# Shaping a nanobody against a Zymobacter protein

The target is a predicted pyrophosphatase from Zymobacter, possibly just one domain of it. The binding site combines several strands with neighbouring loops and a little helix, mixing greasy and charged side chains.

Target: MGHTMKTNALCKGLALTALLSMAPLAQAAENWFLPQGSLACLTPESFEVQRKLVTQNKHEIAEDCGTTKERFIVNILQYSFFSGSHVKVLENGVELWVFSSTLDK

The binder is a 118-residue nanobody, with CDR1, CDR2 and CDR3 loops carried on a framework.

Starting design: QVQLQESGGGLVQAGGSLRLSCAASGSTSSIKRVGWYRQAPGKEREFVAAIYGADYIKYADSVKGRFTISRDNAKNTVYLQMNSLKPEDTAVYYCAVITVQNIGPLYWGQGTQVTVSS

A model of the two together, with the target as the first chain:
């Protein structure tokens, strides 16, 4: 009787295991990350300007571009190795254009 | 500090229209880069529309042709005109200010409920 102790482990284990099994692993899409301090642009036009500045070794930040204040989890909406990636920040839905080499797995 | 106040939400029949307002106080430049987002119960917050700078306007595919974003600099206010509303447009609508120094939403409004009945 008291043996089971109702070891919360058995009841907790079943409930917790089910929750853990369902939440993180069953629906995991491949997560990408945009590190803190990454150069990002709010429009594709501003990204093209920014890309040209970078290729000319200029340090100016184009209008509607900036550096990220924190690390973000992103979905890649459109990947482009040379012209940059279009991403969506999961937390708030903001869409950004970033250098594809900035994205981290 | 920037404060954002959404207004104009409510209950409307499918096919109807609403106009949302996002009024900013605390800085006159705060409405230069503004986005509208929405969140339905049990769903992730999603992008609706944005106005950046003078001329860049973007819409989510689900609202193109039905919603129009605009800005009135004199009133420091951004509007979202929502036409041909559908039940799937039911959500809390938020406006947010995005700064160029730190890409991403810096300030959110409190939200306004839009409910579209069939």
């Amino acid at each position: 009787m008291g043996h089971t102790m109702k070891t919360n482990a058995l009841c907790k284990g079943l409930a917790l295991t089910a929750l853990l099994s369902m939440a993180p692993l069953a629906q995991a899409a491949e997560n990408w990350f945009l590190p803190q301090g990454s150069l990002a642009c709010l429009t594709p036009e501003s990204f093209e300007v920014q890309r040209k500045l970078v290729t000319q070794n200029k340090h100016e930040i184009a209008e509607d571009c900036g550096t990220t204040k924190e690390r973000f989890i992103v979905n890649i909406l459109q990947y482009s190795f040379f012209s940059g990636s279009h991403v969506k920040v999961l937390e708030n839905g903001v869409e950004l254009w970033v250098f594809s080499s900035t994205l981290d797995k | 500090q920037v404060q954002l106040q959404e207004s104009g939400g409510g209950l409307v029949q499918a096919g109807g229209s609403l106009r949302l307002s996002c009024a900013a106080s605390g800085s006159t430049s705060s409405i230069k880069r503004v986005g509208w987002y929405r969140q339905a119960p049990g769903k992730e917050r999603e992008f609706v529309a944005a106005i950046y700078g003078a001329d860049y306007i973007k819409y989510a595919d689900s609202v193109k042709g039905r919603f129009t974003i605009s800005r009135d600099n004199a009133k420091n206010t951004v509007y979202l005109q929502m036409n041909s509303l559908k039940p799937e447009d039911t959500a809390v609508y938020y406006c947010a200010v995005i700064t160029v120094q730190n890409i991403g939403p810096l300030y959110w409004g409190q939200g306004t409920q839009v409910t579209v009945s069939s």

Residues are numbered sequentially along each chain, not by an antibody scheme. Every structure and outcome here is computed, and none has been tested in the lab. Each round mutates the best design so far, called the reference.

## 1. What does Y56F do in CDR2?

Prediction: The mutation is harmless to modelled binding. The binder's Y56 rests against target T43 and P44, and phenylalanine does the same, which suggests the hydroxyl adds little. The starting design remains the reference.

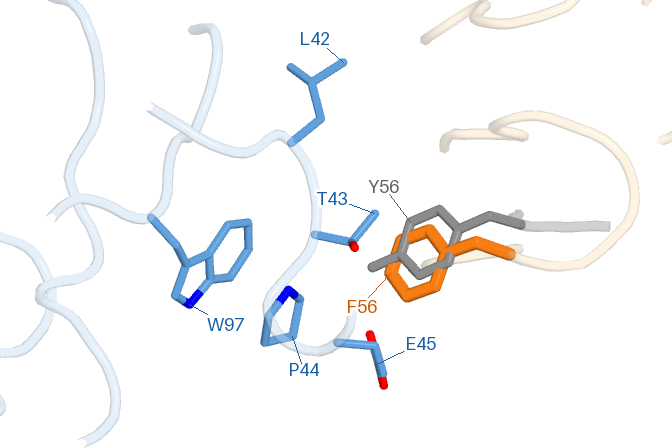
Y56F beside target T43 and P44, with the old side chain gray, the new one orange and target residues blue. Throughout, dashed lines are the polar contacts of just the one model drawn; the text goes by what most predictions agree on, which may be fewer bonds.

## 2. What happens with Y52V, Q101E and G104A together?

Prediction: The modelled interaction gets stronger. In CDR2, Y52 touches target L42 and T43, whereas valine meets T43 and D64. In CDR3, Q101 only grazes target T67, while glutamate lies against K69, a plausible charge match. A104 brushes target E91 and N92, where glycine had no stable contact.

The pose shifts too. Framework F47 gains a backbone hydrogen bond with target N92, and binder I103 leaves target A40 and G66. No mutation can take sole credit, and all three enter the reference.

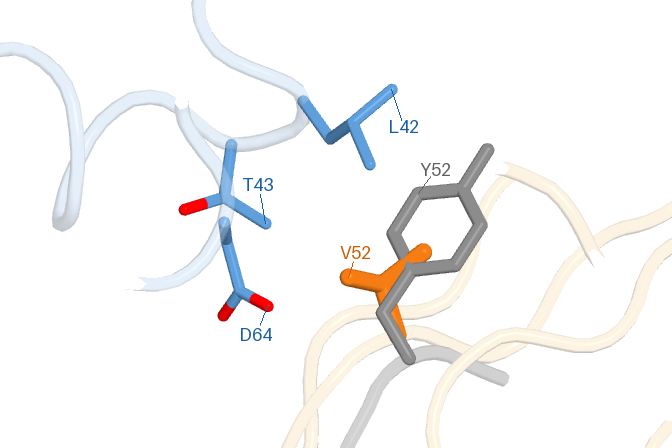
Y52V with target L42, T43 and D64.

## 3. How does the binder take G53F with E101T?

Prediction: Computed binding goes down sharply. G53 in CDR2 has no lasting target contact, and E101 lies against target K69. The mutant cannot be placed reliably, so its contacts are unknown. A bulky ring replacing glycine or the lost negative charge could be responsible. Neither mutation is kept.

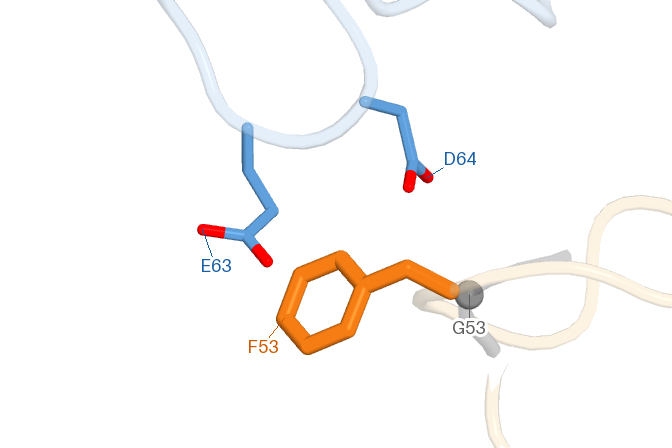
G53F near target E63 and D64.

## 4. What about E101K alone?

Prediction: This is expected to weaken binding. The binder's glutamate sits against target K69, so lysine would bring like charges together. Repulsion is a reasonable guess, though there is no dependable pose to confirm it. E101 stays.

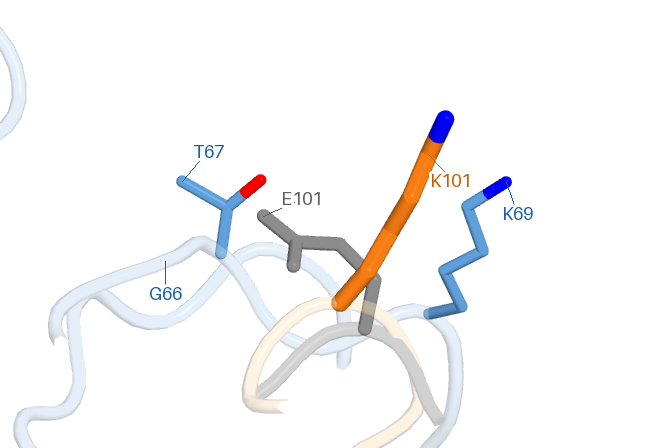
E101K with target G66, T67 and K69.

## 5. What does Y56K do?

Prediction: The modelled interaction gets weaker. In this reference, the binder's Y56 contacts target T43, P44 and W97. The lysine variant has no trustworthy pose, but a flexible, charged chain is probably a poor substitute for a flat ring here. Tyrosine is retained.

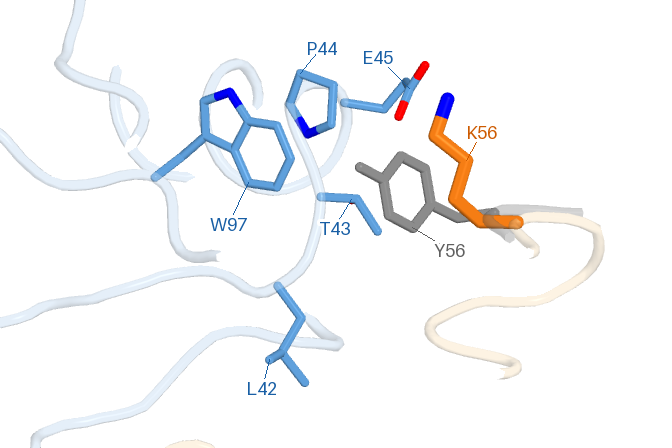
Y56K with target T43, P44, E45 and W97.

## 6. How do T99L and A104G play out in CDR3?

Prediction: The pair is predicted to be harmful. T99 skims target L42, while leucine finds no stable partner. Glycine at 104 trades light contact with target E91 and N92 for a backbone hydrogen bond to N92.

The binder also shifts: its R33 reaches target L42, but F47 loses target N92 and G93, and K58 loses its packing against target E95. Those losses may outweigh the gains. Both mutations are dropped.

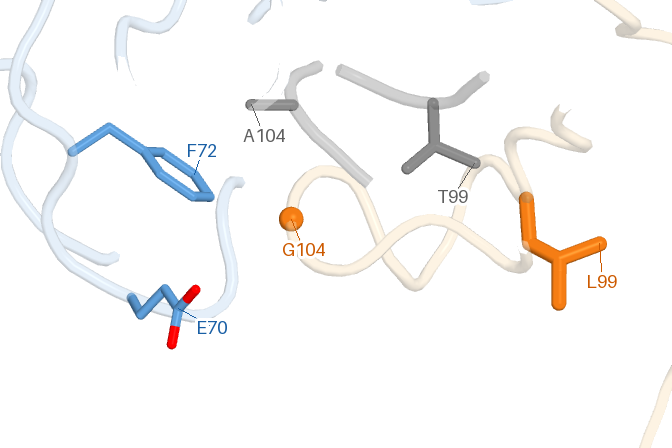
A104G and T99L with target E70 and F72, the old binder overlaid on the new pose.

## 7. What comes of V100I?

Prediction: Computed binding goes down. V100 in CDR3 nestles among target A40, L42 and the stretch from C65 to T68. Isoleucine is only one carbon larger, yet leaves the pose uncertain. It may fit this arrangement poorly, though the contacts cannot establish that. The reference is unchanged.

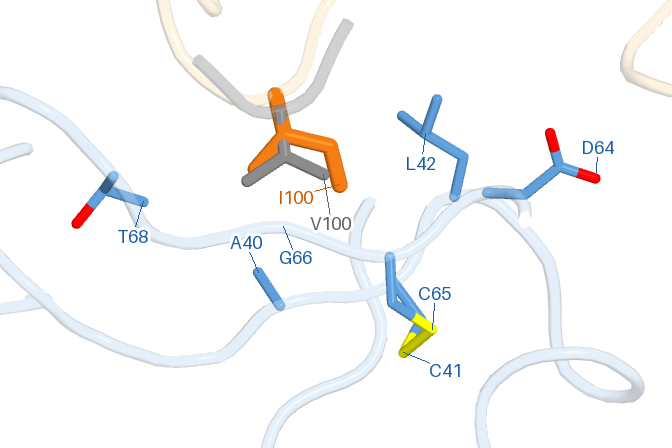
V100I among target A40, L42, C65, G66 and T68.

## 8. What does P105T change in CDR3?

Prediction: The modelled interaction gets much stronger. Proline has no persistent target contact, and threonine only brushes target E70, F72 and N92, which hardly explains so large a gain.

The pose changes, however. Binder R33, I98 and N102 pick up target L42, V94 and K69 respectively, while R33 gives up its salt bridge to target D64 and F47 leaves target N92 and G93. Removing proline's backbone constraint may let the loop settle better. P105T joins the reference.

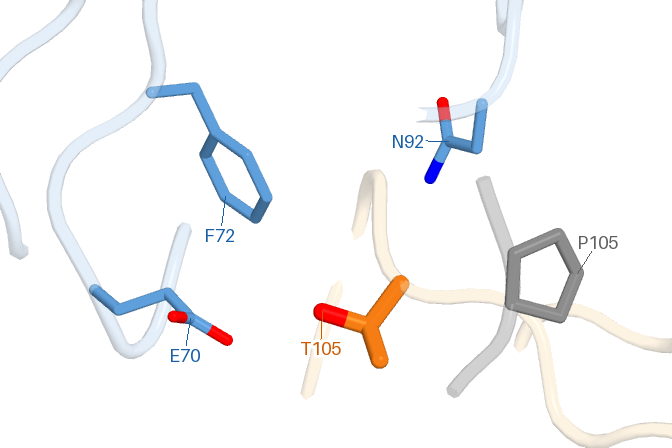
P105T with target E70, F72 and N92, the old binder overlaid on the new pose.

## 9. How does I103Y fare?

Prediction: It is expected to weaken binding. I103 in CDR3 touches target A40, L42 and G66 through T68, and forms a backbone hydrogen bond with T67. Tyrosine keeps that bond and reaches C65, but loses packing with A40, T67 and T68. The ring seems to fit less well than a compact, branched side chain, and a new salt bridge from binder K32 to target D64 does not compensate. I103 stays.

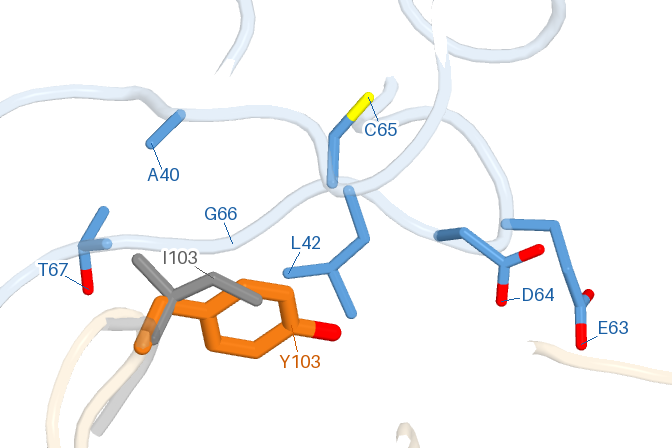
I103Y with target A40, L42, C65, G66 and T67.

## 10. What happens when V52Y restores the original residue?

Prediction: Computed binding goes down. Valine contacts target L42, T43 and D64, while tyrosine misses D64. Binder Y56 also loses target P44, and I103 loses target T68. This isolates one mutation from round 2 and suggests that, in the present reference, the smaller residue lets its neighbours seat better. V52 is kept.

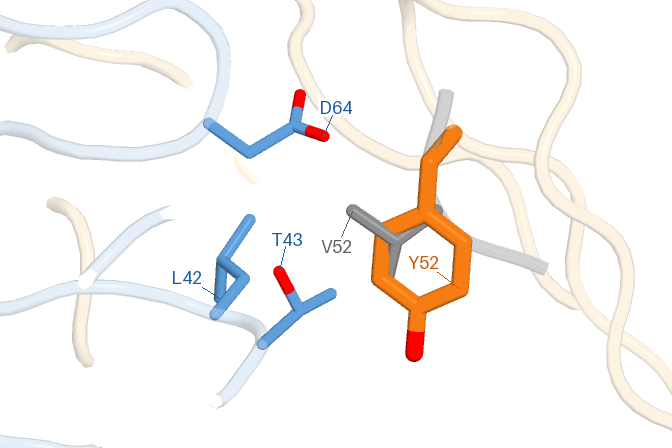
V52Y with target L42, T43 and D64.

## 11. What do Y56Q and E101R do together?

Prediction: The modelled interaction gets weaker. Glutamine at 56 keeps target T43 and hydrogen bonds to E45, but loses P44. Binder V52 also parts from target T43 and D64. Arginine at 101, like the glutamate it replaces, only grazes target T67 and K69. Lost CDR2 packing and an unfavourable charge are both possible causes, and neither mutation is carried forward.

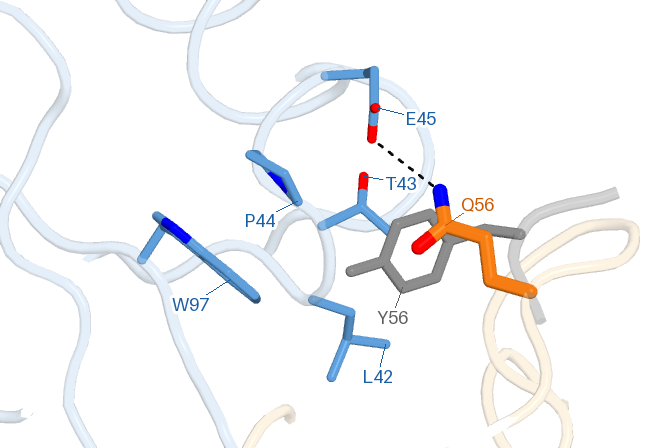
Y56Q with target T43, P44 and E45.

## 12. What is the effect of Y56A?

Prediction: The mutation is predicted to be harmful. Alanine loses the ring's contacts with target T43 and P44. Binder V52 again lets go of target T43 and D64, and R33 leaves target L42. Since only phenylalanine has matched tyrosine here, an aromatic ring appears to steady this side of the interface. Y56 remains.

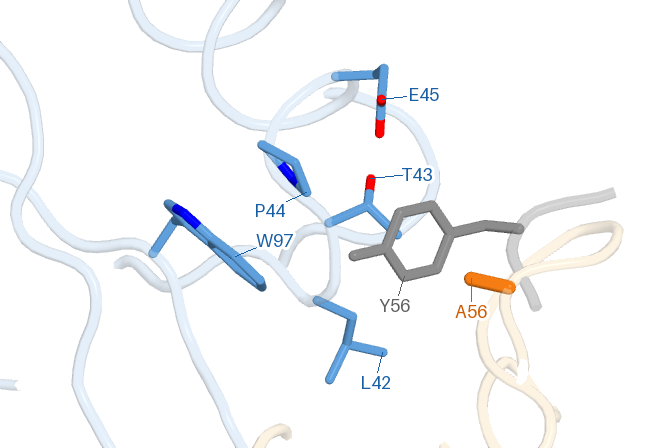
Y56A with target L42, T43 and P44.

## 13. What does T105I do?

Prediction: Computed binding is about the same. Threonine lightly touches target E70, F72 and N92, while isoleucine sits more firmly against F72. That may be offset as binder I103 loses its packing and backbone bond with target T67. The tie suggests that the gain in round 8 does not require threonine's hydroxyl. The reference keeps T105.

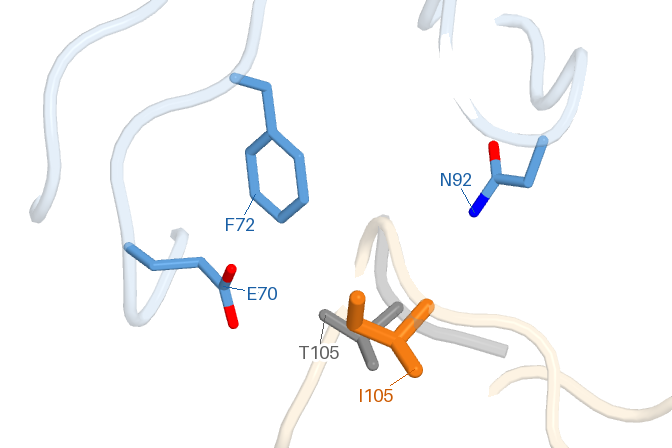
T105I with target E70, F72 and N92.

## 14. How does V100R fare?

Prediction: It is predicted to strengthen binding. In the current pose, valine only skims target C65, G66 and T67. Arginine hydrogen bonds to the backbone of target I61 and A62, and its own backbone pairs with T67. Binder K32 also gains a bond to the backbone of target E63.

Arginine's long reach and hydrogen bond donors probably suit these backbone carbonyls. Isoleucine offered neither, although it was tried in an earlier pose. V100R enters the reference.

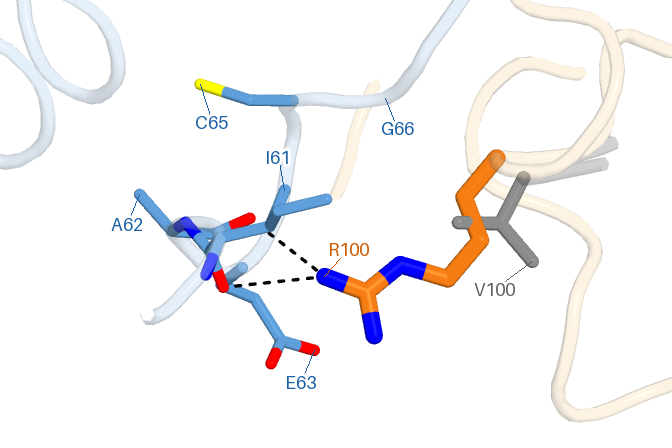
V100R with target I61, A62, E63, C65 and G66.

## 15. What about I103V?

Prediction: Modelled binding is essentially unchanged. Valine loses target A40 and L42 but keeps G66, T67, T68 and the backbone bond with T67. Neighbouring binder N102 adds its own backbone bond to T67, perhaps making up the difference. Either branched residue seems to fit, and I103 stays.

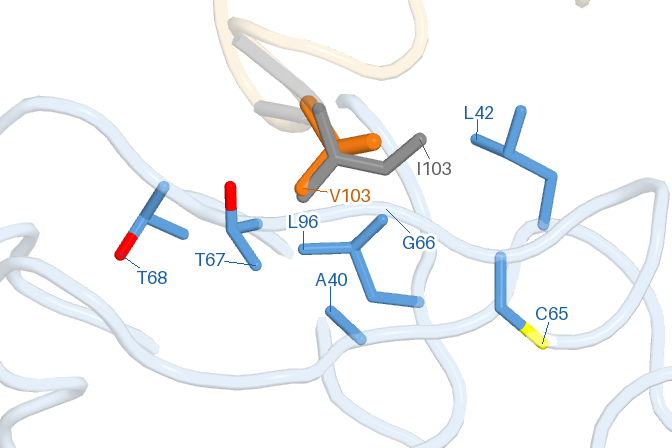
I103V with target A40, L42, G66, T67 and T68.

## 16. What do K32R and I98T do together?

Prediction: The modelled interaction gets stronger. In CDR1, arginine keeps lysine's hydrogen bond to the backbone of target E63 but loses the salt bridge. In CDR3, threonine touches target L42 and V94 more lightly than isoleucine does.

These local changes do not explain the gain. It may come from neighbours, as binder R33 now rests against target V94 and R100 against target I61. Both mutations are kept, with their separate effects unknown.

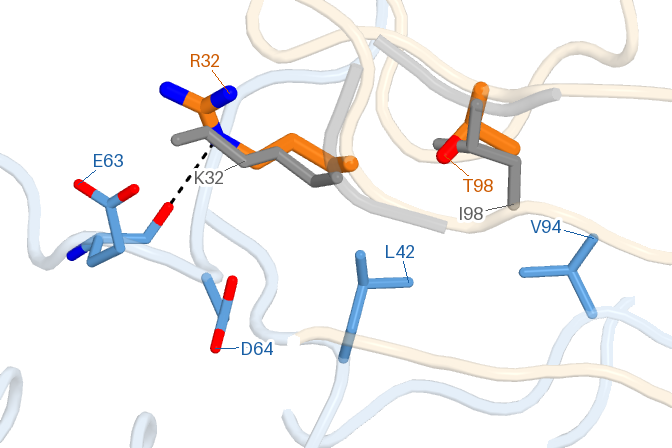
K32R and I98T with target L42, E63, D64 and V94.

## What this target wants from a binder

The best design is the one from round 16, with far stronger predicted binding than the start and a confidently modelled interface. It carries K32R, Y52V, I98T, V100R, Q101E, G104A and P105T.

Final design: QVQLQESGGGLVQAGGSLRLSCAASGSTSSIRRVGWYRQAPGKEREFVAAIVGADYIKYADSVKGRFTISRDNAKNTVYLQMNSLKPEDTAVYYCAVTTRENIATLYWGQGTQVTVSS

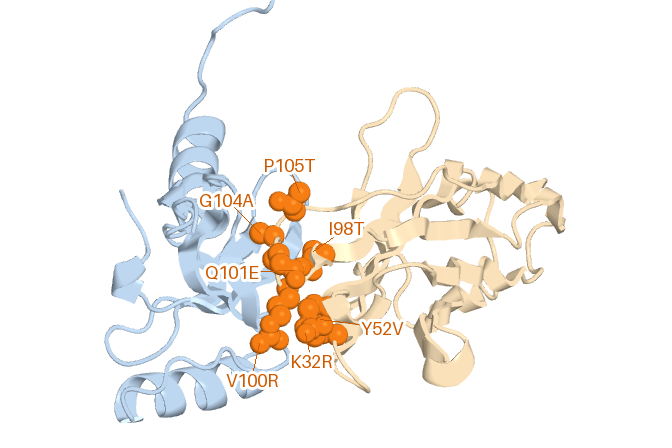
The final complex, with the target pale blue, the binder pale orange and side chains that differ from the start as orange spheres.

In CDR2, the predictions favor a small valine at 52 against target L42, T43 and D64, and an aromatic ring at 56 against target T43 and P44. In CDR3, they favor arginine at 100, reaching the backbone of target I61, and isoleucine or valine at 103. Both positions pair backbone to backbone with target T67. At 105, threonine or isoleucine near target E70 and F72 is preferred to proline.

Supporting contacts, not tested individually, run from binder R32 to the backbone of target E63, from R33 to target L42 and V94, and from K58 to target E95 through a salt bridge. Binder Y37 and A104 both hydrogen bond with target N92.

The predictions argue against tyrosine at 52 or 103, isoleucine at 100, losing the ring at 56, and lysine at 101, where glutamate seems a better neighbour for target K69.